The starting design is an antibody Fv that sits across a helical face of bacteriohemerythrin from Clostridium acetobutylicum. All structures and binding effects described here come from computation, and none has been measured.

Target sequence: MFVWKDEFELGIDKIDNEHRKLFEIANKGYELLKNEFYVDKYDKIMDIIVELKEYAEFHFSEEEDYLASIGYKKLFTHKLEHDSFIKKVESFNIKEIDYDQDKYIQEMLDFVVTWIKEHILEKDREYID

Starting design: VH: QVQLVQSGAEVKKPGASVKVSCKASGYTFTDSFMNWVRQAPRQGLEWMGMIATWSDSTRYAQKFKDRVTMTRDTSTSTVYMELSSLRSEDTAVYYCARRLLFSLIRGLDYWGQGTLVTVSS VL: DIVMTQTPLSLSVTPGQPASISCRSSESLLKYADYNYLYWYLHKPGQPPQLLIYLASNRFSGVPDRFSGSGSGTDFTLKISRVEAEDVGVYYCMQGKGKSATFGGGTKVEIK

The predicted pose of the binder on its target:
Amino acid sequence: MFVWKDEFELGIDKIDNEHRKLFEIANKGYELLKNEFYVDKYDKIMDIIVELKEYAEFHFSEEEDYLASIGYKKLFTHKLEHDSFIKKVESFNIKEIDYDQDKYIQEMLDFVVTWIKEHILEKDREYID
Amino acid sequence: QVQLVQSGAEVKKPGASVKVSCKASGYTFTDSFMNWVRQAPRQGLEWMGMIATWSDSTRYAQKFKDRVTMTRDTSTSTVYMELSSLRSEDTAVYYCARRLLFSLIRGLDYWGQGTLVTVSS
Amino acid sequence: DIVMTQTPLSLSVTPGQPASISCRSSESLLKYADYNYLYWYLHKPGQPPQLLIYLASNRFSGVPDRFSGSGSGTDFTLKISRVEAEDVGVYYCMQGKGKSATFGGGTKVEIK
């Protein structure tokens, strides 16, 4: 479960609000994973993962457009990191796991949250400095 | 109940601008992309663009990119679409339509009532 | 932009008879493995468009089961098993995969 902290704020309202939404989507995945009473739990989690993939693509496109608009010199490298993340998230496939789907889902969500935290703190912060 | 209520009909002259509002209720406004779709007389539906209500990031159809601006006001749960440099072919009914995050639909589910904009000399 | 081609342009249908509308996209609408980002709308005179079918084959809440959607990739079909008077209007397909959504040209359905 992710908790938003002031250190994640870059000071660009558009980007900060898009980052908050991204973590909100990931947190819905954690909430669903912890609920043992849903009959269709894994289908609902799959839908959240699809939303996460779709929203990440939207957000990265908006961030890259922003970086282009300010002439950010490391835009190409920044975009490669975004593309690498999308490729990893696209490789997630709950339906093809033949054991312990809860552990697989936990690892996927942890990867997503950790990647986003580190990207904001180490890469996104570079373009506001 | 989900409602999208749009501003009233407008008559404009060529070269003017129009700003249409869409007020949302019955759901969490900042969980939506708000889209704008128009229909000119005897023509089909035409997507104009959308705005992410939590961030005001926008995407515009290439046809309208240089003339359309979408904004939102989260304190009133309202989205605005402004179309500038109006021409007679911009005469149409303009609709707002919602795409809700965390929905299995992933597309436009609820629409406003439409706003007729007439462009004439 | 993804081009959506819809056929026929119009249908004149005897009440109680079936109707079928075709929609073709210029590129595959599959995304995230199994989702076809294809939507069907009915636009009745004096009303806003109404969602009928989402993600190619799912009926929206309150839509009668005489409406069904099928297809995958680039070719999609809306079927009305028994057309009723209330089904009159213009039907549109829409793709939601690309950065810009796009609509088909519409199919007008009328009762004979």

The prefixes H: and L: mark the binder's heavy and light chains, and unprefixed residues belong to the target. Numbering runs sequentially along each chain and follows no antibody scheme.

At one end of the site, H:Phe33, H:Ala52 and H:Arg59 gather around Phe58, while H:Trp54 lies against Glu18, Lys21 and Tyr55. In the third heavy-chain loop, H:Phe102 rests on Glu24, Ile25 and Lys28, and H:Arg99 and H:Arg106 meet an acidic strip formed by Asp47, Glu51 and Glu54. L:Tyr32 and L:Tyr35 cover nearby Val50. Each variant is made from, and compared with, the best design so far, called the baseline.

The first variant changes H:phenylalanine 33 to glutamate, H:arginine 59 to valine and H:leucine 104 to lysine. It ranks far worse. The model cannot place it reliably, so its contacts are unknown. Removing side chains that cover Phe58, along with the arginine's salt bridge to Glu62, is a plausible cause.

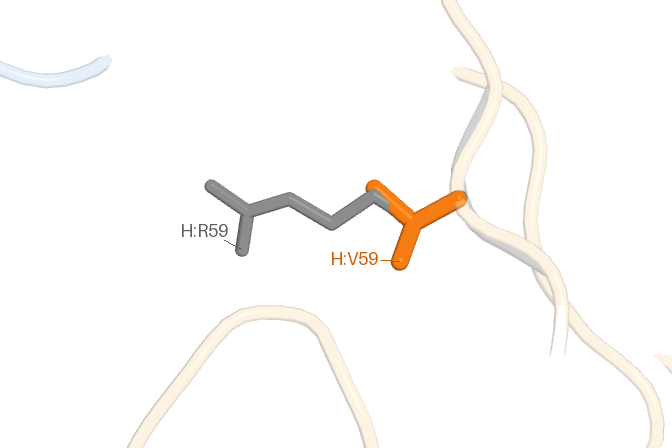
H:arginine 59 to valine, with the old binder overlaid on the new pose, shows the old side chain in gray and the new in orange; target residues, blue in close-ups, are too distant to appear. In every panel, a dashed line is a polar contact in that particular model; a bond that most other predictions lack is treated as absent in the text.

Changing H:phenylalanine 102 to tyrosine, L:tyrosine 32 to phenylalanine and L:tyrosine 35 to arginine is predicted to be advantageous. L:Arg35 replaces a hydrogen bond to Asp47 with a salt bridge, a natural match for that carboxylate. L:Phe32 gives up hydrogen bonds to Glu54 and Glu57 but reaches the nonpolar Met46, Ile49 and Val89, while H:Tyr102 keeps Ile25 and Lys28. Their contributions cannot be separated, and all three swaps enter the baseline.

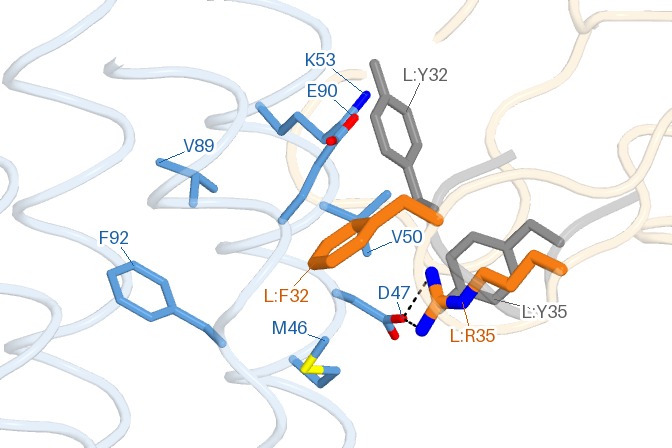
L:tyrosine 32 to phenylalanine and L:tyrosine 35 to arginine appear with Met46, Asp47, Val50, Lys53 and Val89.

With H:tyrosine 102 to phenylalanine, L:phenylalanine 32 to tyrosine and L:arginine 35 to lysine, predicted affinity is lower. The restored rings largely resume their original contacts, but L:Lys35 finds no lasting partner. Positive charge alone may be insufficient here, since arginine's longer, broader side chain offers more ways to engage Asp47.

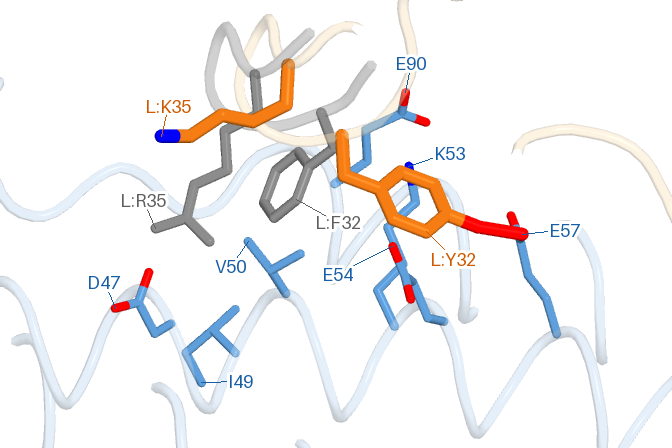
L:phenylalanine 32 to tyrosine and L:arginine 35 to lysine are drawn with Asp47, Val50, Lys53 and Glu57.

Swapping H:threonine 58 to tyrosine, L:arginine 35 to phenylalanine and L:tyrosine 37 to lysine is expected to hurt badly. H:Tyr58 reaches Lys14, and L:Lys37 turns a hydrogen bond with Glu54 into a salt bridge. These gains seem outweighed by losing the Asp47 salt bridge and the hydrogen bonds from H:Trp54 to Tyr55 and H:Ser55 to Glu18.

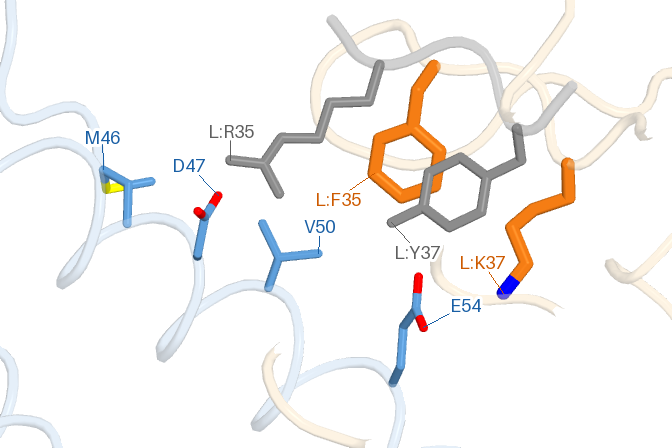
L:arginine 35 to phenylalanine and L:tyrosine 37 to lysine appear with Met46, Asp47, Val50 and Glu54.

On changing only H:isoleucine 105 to phenylalanine, the modelled interaction gets stronger. The isoleucine has no consistent contact, whereas the ring lies against Asp47 and Glu51, although neighbouring H:Arg106 loses some contacts. Acidic side chains have carbon stems, and the larger ring probably benefits from covering them. H:Phe105 joins the baseline.

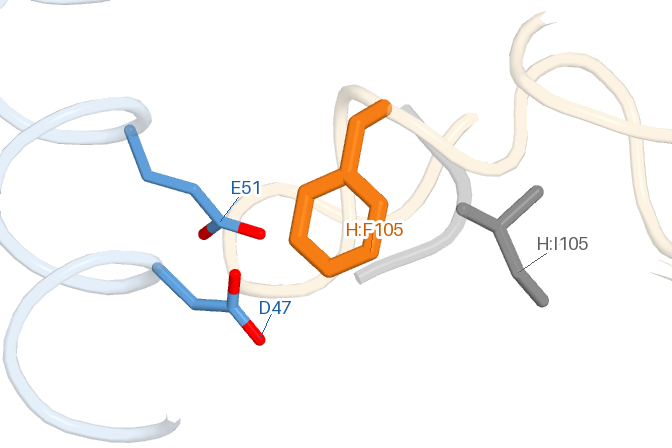
H:isoleucine 105 to phenylalanine is shown beside Asp47 and Glu51, with the old binder overlaid on the new pose.

Together, H:aspartate 56 to glycine, H:tyrosine 102 to phenylalanine and H:phenylalanine 105 to isoleucine are predicted to be tolerated, with little net change. The packing of H:Phe105 disappears, but H:Phe102 adds Glu24 and H:Arg99 gains salt bridges to Glu51 and Glu54, which may compensate. H:Gly56 only grazes Lys14. The baseline stays as it is.

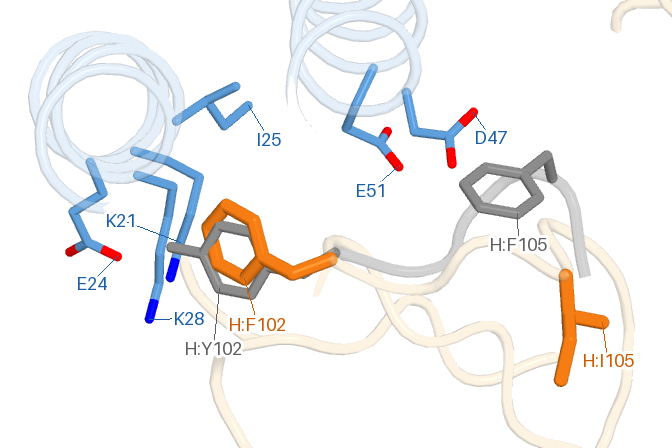
H:tyrosine 102 to phenylalanine and H:phenylalanine 105 to isoleucine appear with Glu24, Ile25, Lys28, Asp47 and Glu51.

The combination of H:tryptophan 54 to arginine, H:serine 57 to arginine and L:phenylalanine 32 to histidine is predicted to be severely damaging. No trustworthy binding pose emerges. In the baseline, the tryptophan provides broad packing and the serine hydrogen-bonds to Glu18. Long, flexible arginines may fit poorly there despite the nearby acids.

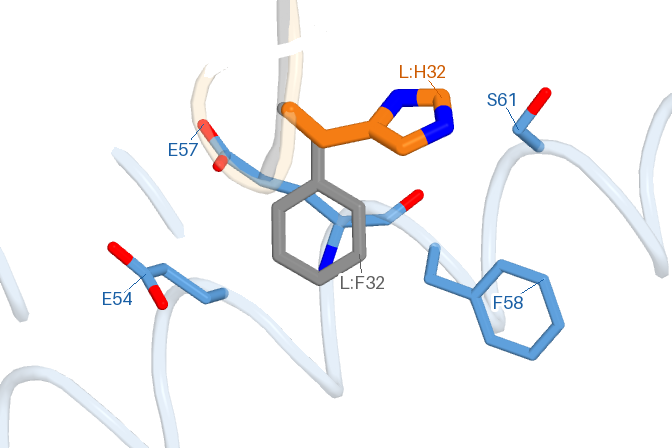
L:phenylalanine 32 to histidine appears with Glu54, Glu57, Phe58 and Ser61, the old binder superimposed on the new pose.

A variant with H:tyrosine 102 to phenylalanine, H:serine 103 to glutamate and L:phenylalanine 32 to tyrosine ranks slightly better. H:Phe102 adds contact with Glu24 and a backbone hydrogen bond to Glu51, while L:Tyr32 keeps Val50 and Lys53 but leaves Met46 and Glu90. H:Glu103 bonds to Glu51 through its backbone just as serine does, so the contacts show no role for its charge. All three swaps are carried forward.

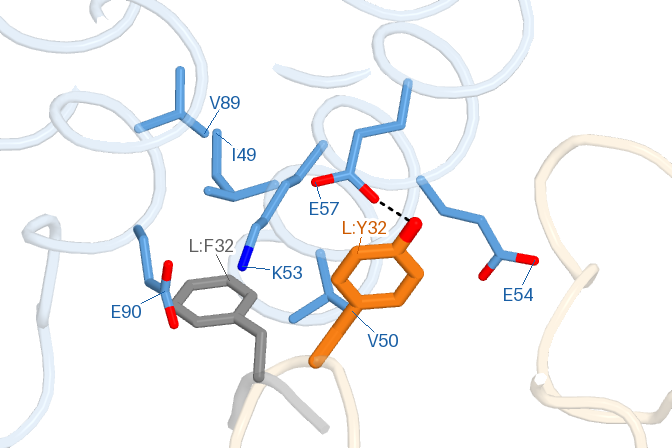
L:phenylalanine 32 to tyrosine is drawn with Ile49, Val50, Lys53, Val89 and Glu90.

After H:phenylalanine 102 to tyrosine, H:leucine 104 to arginine and L:tyrosine 32 to phenylalanine, the modelled interaction gets weaker. H:Tyr102 gains a hydrogen bond to Glu24, H:Arg104 pairs with Glu54, and L:Phe32 extends to Glu90 and Ile94. However, Glu51 loses the leucine's packing and its hydrogen bonds to this stretch of backbone, which may matter more than the additions.

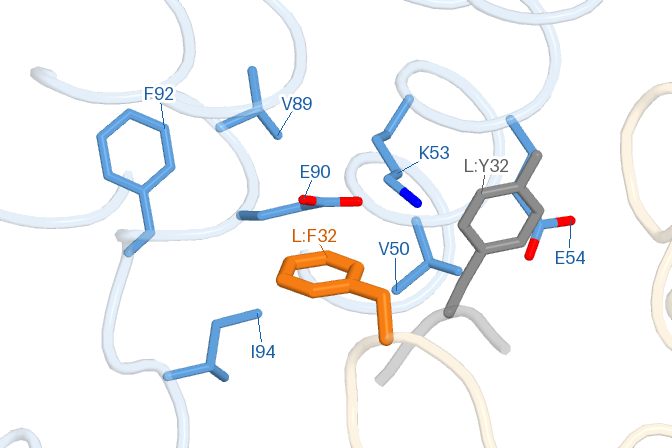
L:tyrosine 32 to phenylalanine is shown with Val50, Lys53, Glu90 and Ile94.

Changing H:aspartate 56 to glycine, H:glutamate 103 to serine and L:alanine 33 to serine is expected to hurt. H:Gly56 and L:Ser33 engage the target little or not at all, much like the residues they replace. H:Ser103 merely brushes Glu51, and H:Leu104 loses its backbone bond there, again suggesting that the loop's hold on Glu51 matters.

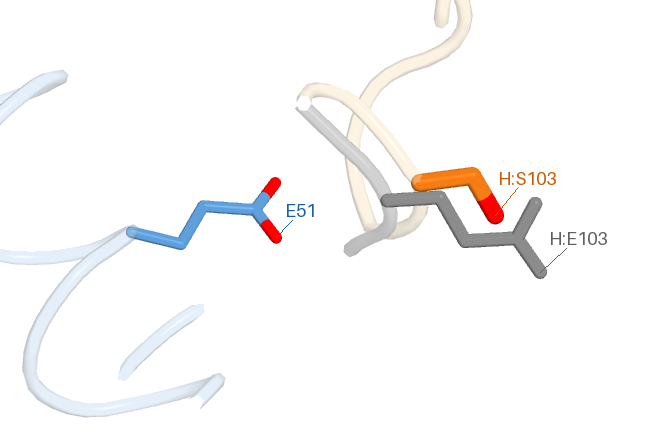
H:glutamate 103 to serine is shown beside Glu51.

Next come H:phenylalanine 33 to isoleucine, H:serine 57 to arginine and L:lysine 31 to arginine, and predicted affinity is far lower. The pose is too uncertain to interpret. Since L:Lys31 only skims Glu57, the likelier causes are losing the ring against Phe58 or crowding the serine's place between Glu18 and Glu62.

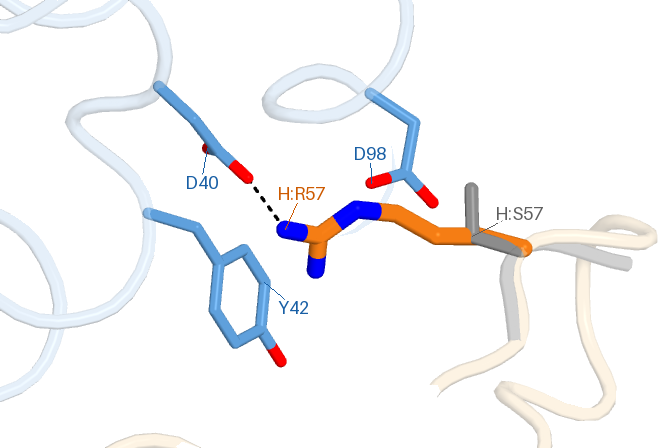
H:serine 57 to arginine appears with Asp40, Tyr42 and Asp98, the old binder overlaid on the new pose.

Combining H:aspartate 56 to glycine, H:glutamate 103 to serine and L:arginine 35 to tyrosine ranks far worse. L:Tyr35 still covers Val50 but cannot form the salt bridge to Asp47. H:Ser103 keeps its backbone bond to Glu51, though H:Leu104 stops packing there. The same heavy-chain swaps cost less alongside L:Ser33, which points toward the missing arginine.

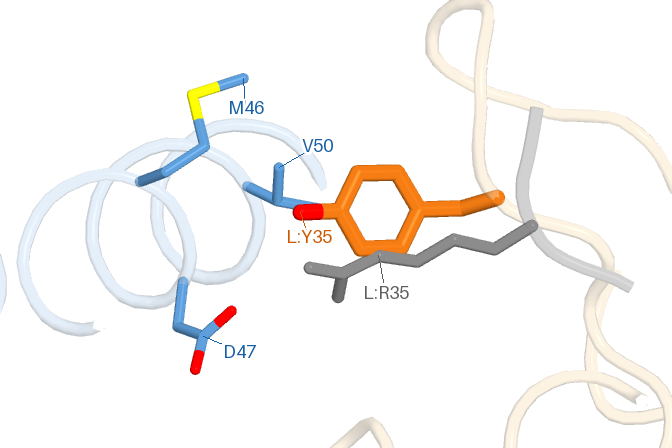
L:arginine 35 to tyrosine is drawn with Met46, Asp47 and Val50.

With H:alanine 52 to methionine, H:tryptophan 54 to phenylalanine and H:arginine 59 to lysine, the modelled interaction gets much weaker. H:Phe54 preserves the packing but lacks the ring nitrogen that hydrogen-bonds to Tyr55. H:Lys59 loses both Phe58 and the Glu62 salt bridge. H:Met52 spreads toward Glu18 and Glu62, possibly crowding its neighbours. Even conservative swaps can remove specific interactions.

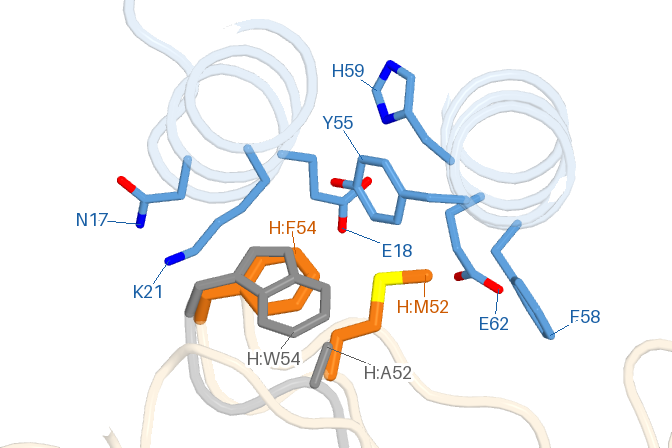
H:tryptophan 54 to phenylalanine and H:alanine 52 to methionine appear with Glu18, Lys21, Tyr55, Phe58 and Glu62.

For H:phenylalanine 105 to valine, L:lysine 31 to arginine and L:tyrosine 32 to phenylalanine, predicted affinity is probably lower. H:Val105 still touches Asp47, L:Phe32 reaches the nonpolar patch, and L:Arg31 pairs with Glu54 and Glu57. Against that, the arginine approaches the like-charged Lys53, and hydrogen bonds from H:Glu103 to Glu51 and L:Tyr37 to Glu54 disappear.

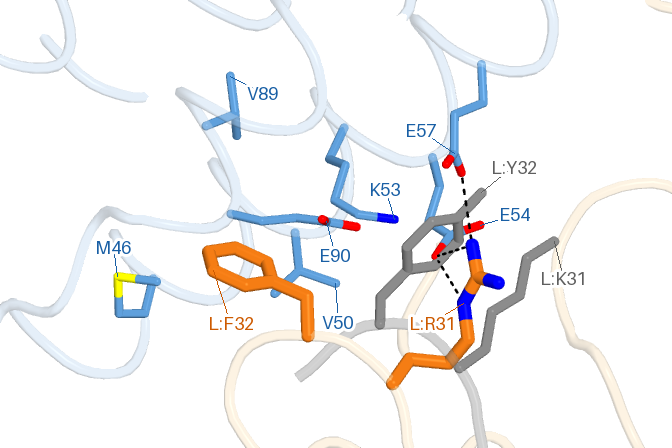
L:tyrosine 32 to phenylalanine and L:lysine 31 to arginine are shown with Val50, Lys53, Glu54 and Glu57.

Swapping H:phenylalanine 33 to tyrosine, again with L:lysine 31 to arginine and L:tyrosine 32 to phenylalanine, is predicted to be damaging. H:Tyr33 stays on Phe58, and the light-chain pair repeats its contacts, including the close approach to Lys53. H:Glu103 and H:Leu104 both lose backbone bonds to Glu51. Repulsion or a loosened loop could explain the result, but neither is isolated.

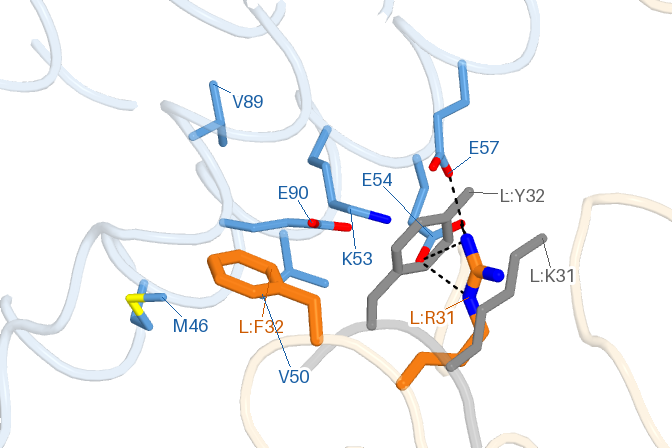
L:tyrosine 32 to phenylalanine and L:lysine 31 to arginine appear with Met46, Lys53, Glu54, Glu57 and Val89.

A variant carrying H:alanine 52 to tyrosine, L:tyrosine 32 to arginine and L:tyrosine 37 to histidine ranks far worse. It has no dependable placement on the target. Judging from the baseline, H:Tyr52 could crowd Phe58, L:Arg32 could repel Lys53, and the shorter L:His37 might miss Glu54.

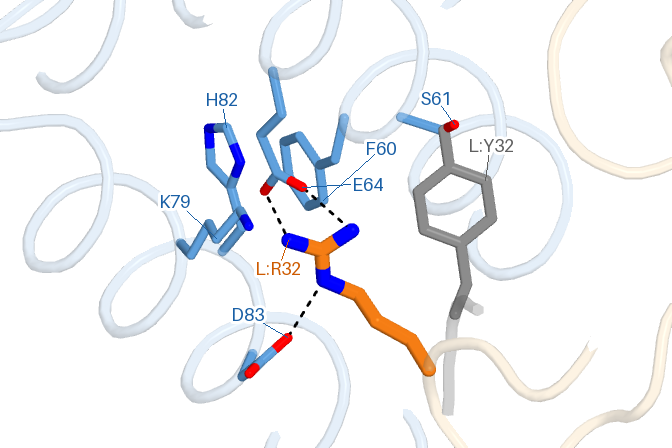
L:tyrosine 32 to arginine appears with Phe60, Ser61, Glu64 and His82, the old binder superimposed on the new pose.

By itself, L:tyrosine 32 to histidine is predicted to be tolerated, ranking about level with the baseline. The smaller ring keeps Val50 and Lys53, touches Glu54, and hydrogen-bonds to Lys53 and Glu90. Such bonds may gain little because they replace bonds to water. The baseline retains tyrosine.

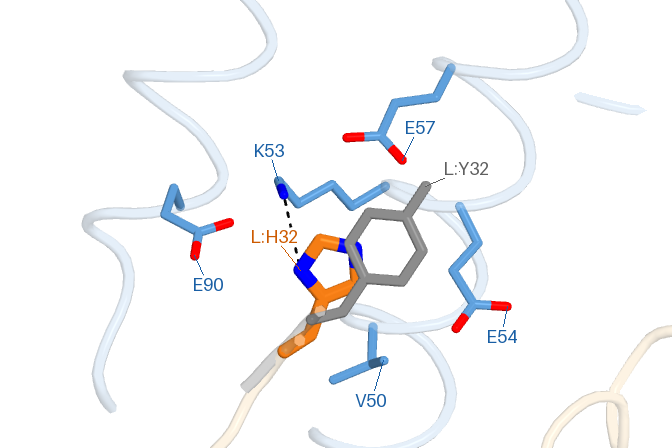
L:tyrosine 32 to histidine is drawn with Val50, Lys53, Glu54, Glu57 and Glu90.

Changing H:glutamate 103 to threonine, H:leucine 104 to arginine and H:phenylalanine 105 to arginine is expected to hurt greatly. H:Thr103 and H:Arg104 lose the backbone bonds to Glu51, and H:Arg105 gives up the ring's contact with Asp47. Neither arginine forms a salt bridge. Clustering positive charges beside H:Arg106 may distort the loop, even against an acidic surface.

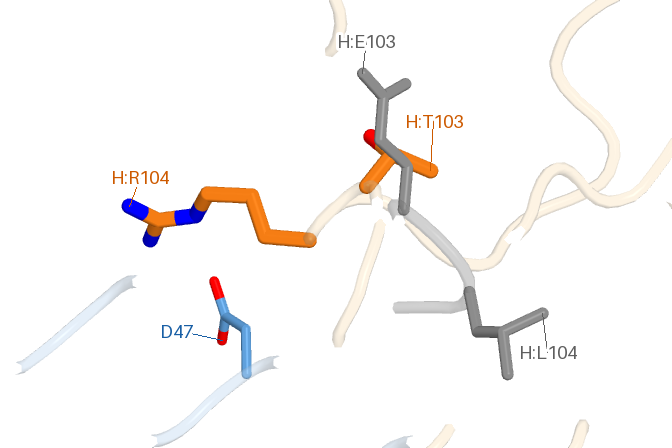
H:leucine 104 to arginine and H:glutamate 103 to threonine appear with Asp47, the old binder overlaid on the new pose.

The best design overall differs from the start by H:serine 103 to glutamate, H:isoleucine 105 to phenylalanine and L:tyrosine 35 to arginine. It ranks far better than the start, and its interface is predicted with confidence.

Final design: VH: QVQLVQSGAEVKKPGASVKVSCKASGYTFTDSFMNWVRQAPRQGLEWMGMIATWSDSTRYAQKFKDRVTMTRDTSTSTVYMELSSLRSEDTAVYYCARRLLFELFRGLDYWGQGTLVTVSS VL: DIVMTQTPLSLSVTPGQPASISCRSSESLLKYADRNYLYWYLHKPGQPPQLLIYLASNRFSGVPDRFSGSGSGTDFTLKISRVEAEDVGVYYCMQGKGKSATFGGGTKVEIK

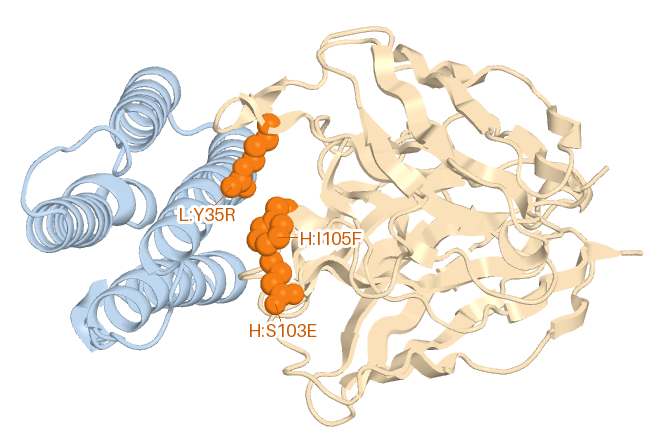
The whole final complex shows the target in pale blue and the binder in pale orange, with side chains that differ from the start as orange spheres.

Around Phe58 and Tyr55, the predictions favor aromatic rings at H:Phe33 and H:Trp54, small neighbours at H:Ala52 and H:Ser57, and H:Arg59 reaching Glu62. Every variant that alters this group ranks lower, although each carries several swaps.

Along the acidic strip, they favor precisely placed partners: L:Arg35 for Asp47, H:Arg99 and L:Tyr37 for Glu54, and the backbone of H:Phe102, H:Glu103 and H:Leu104 for Glu51. The ring of H:Phe105 against Asp47 is the only predicted gain traced to a single swap, though other changes can offset its loss. There is more latitude at H:102, where phenylalanine and tyrosine both cover Ile25 and Lys28, and at L:32, where tyrosine, phenylalanine and histidine all cover Val50 and Lys53.

The predictions argue against adding bulk at the small positions near Phe58, bringing positive charge close to Lys53, or adding arginines simply because the target is acidic. They favor a binder that keeps its rings packed and its loop backbone on Glu51, with positive side chains where they can reach a carboxylate without disturbing either.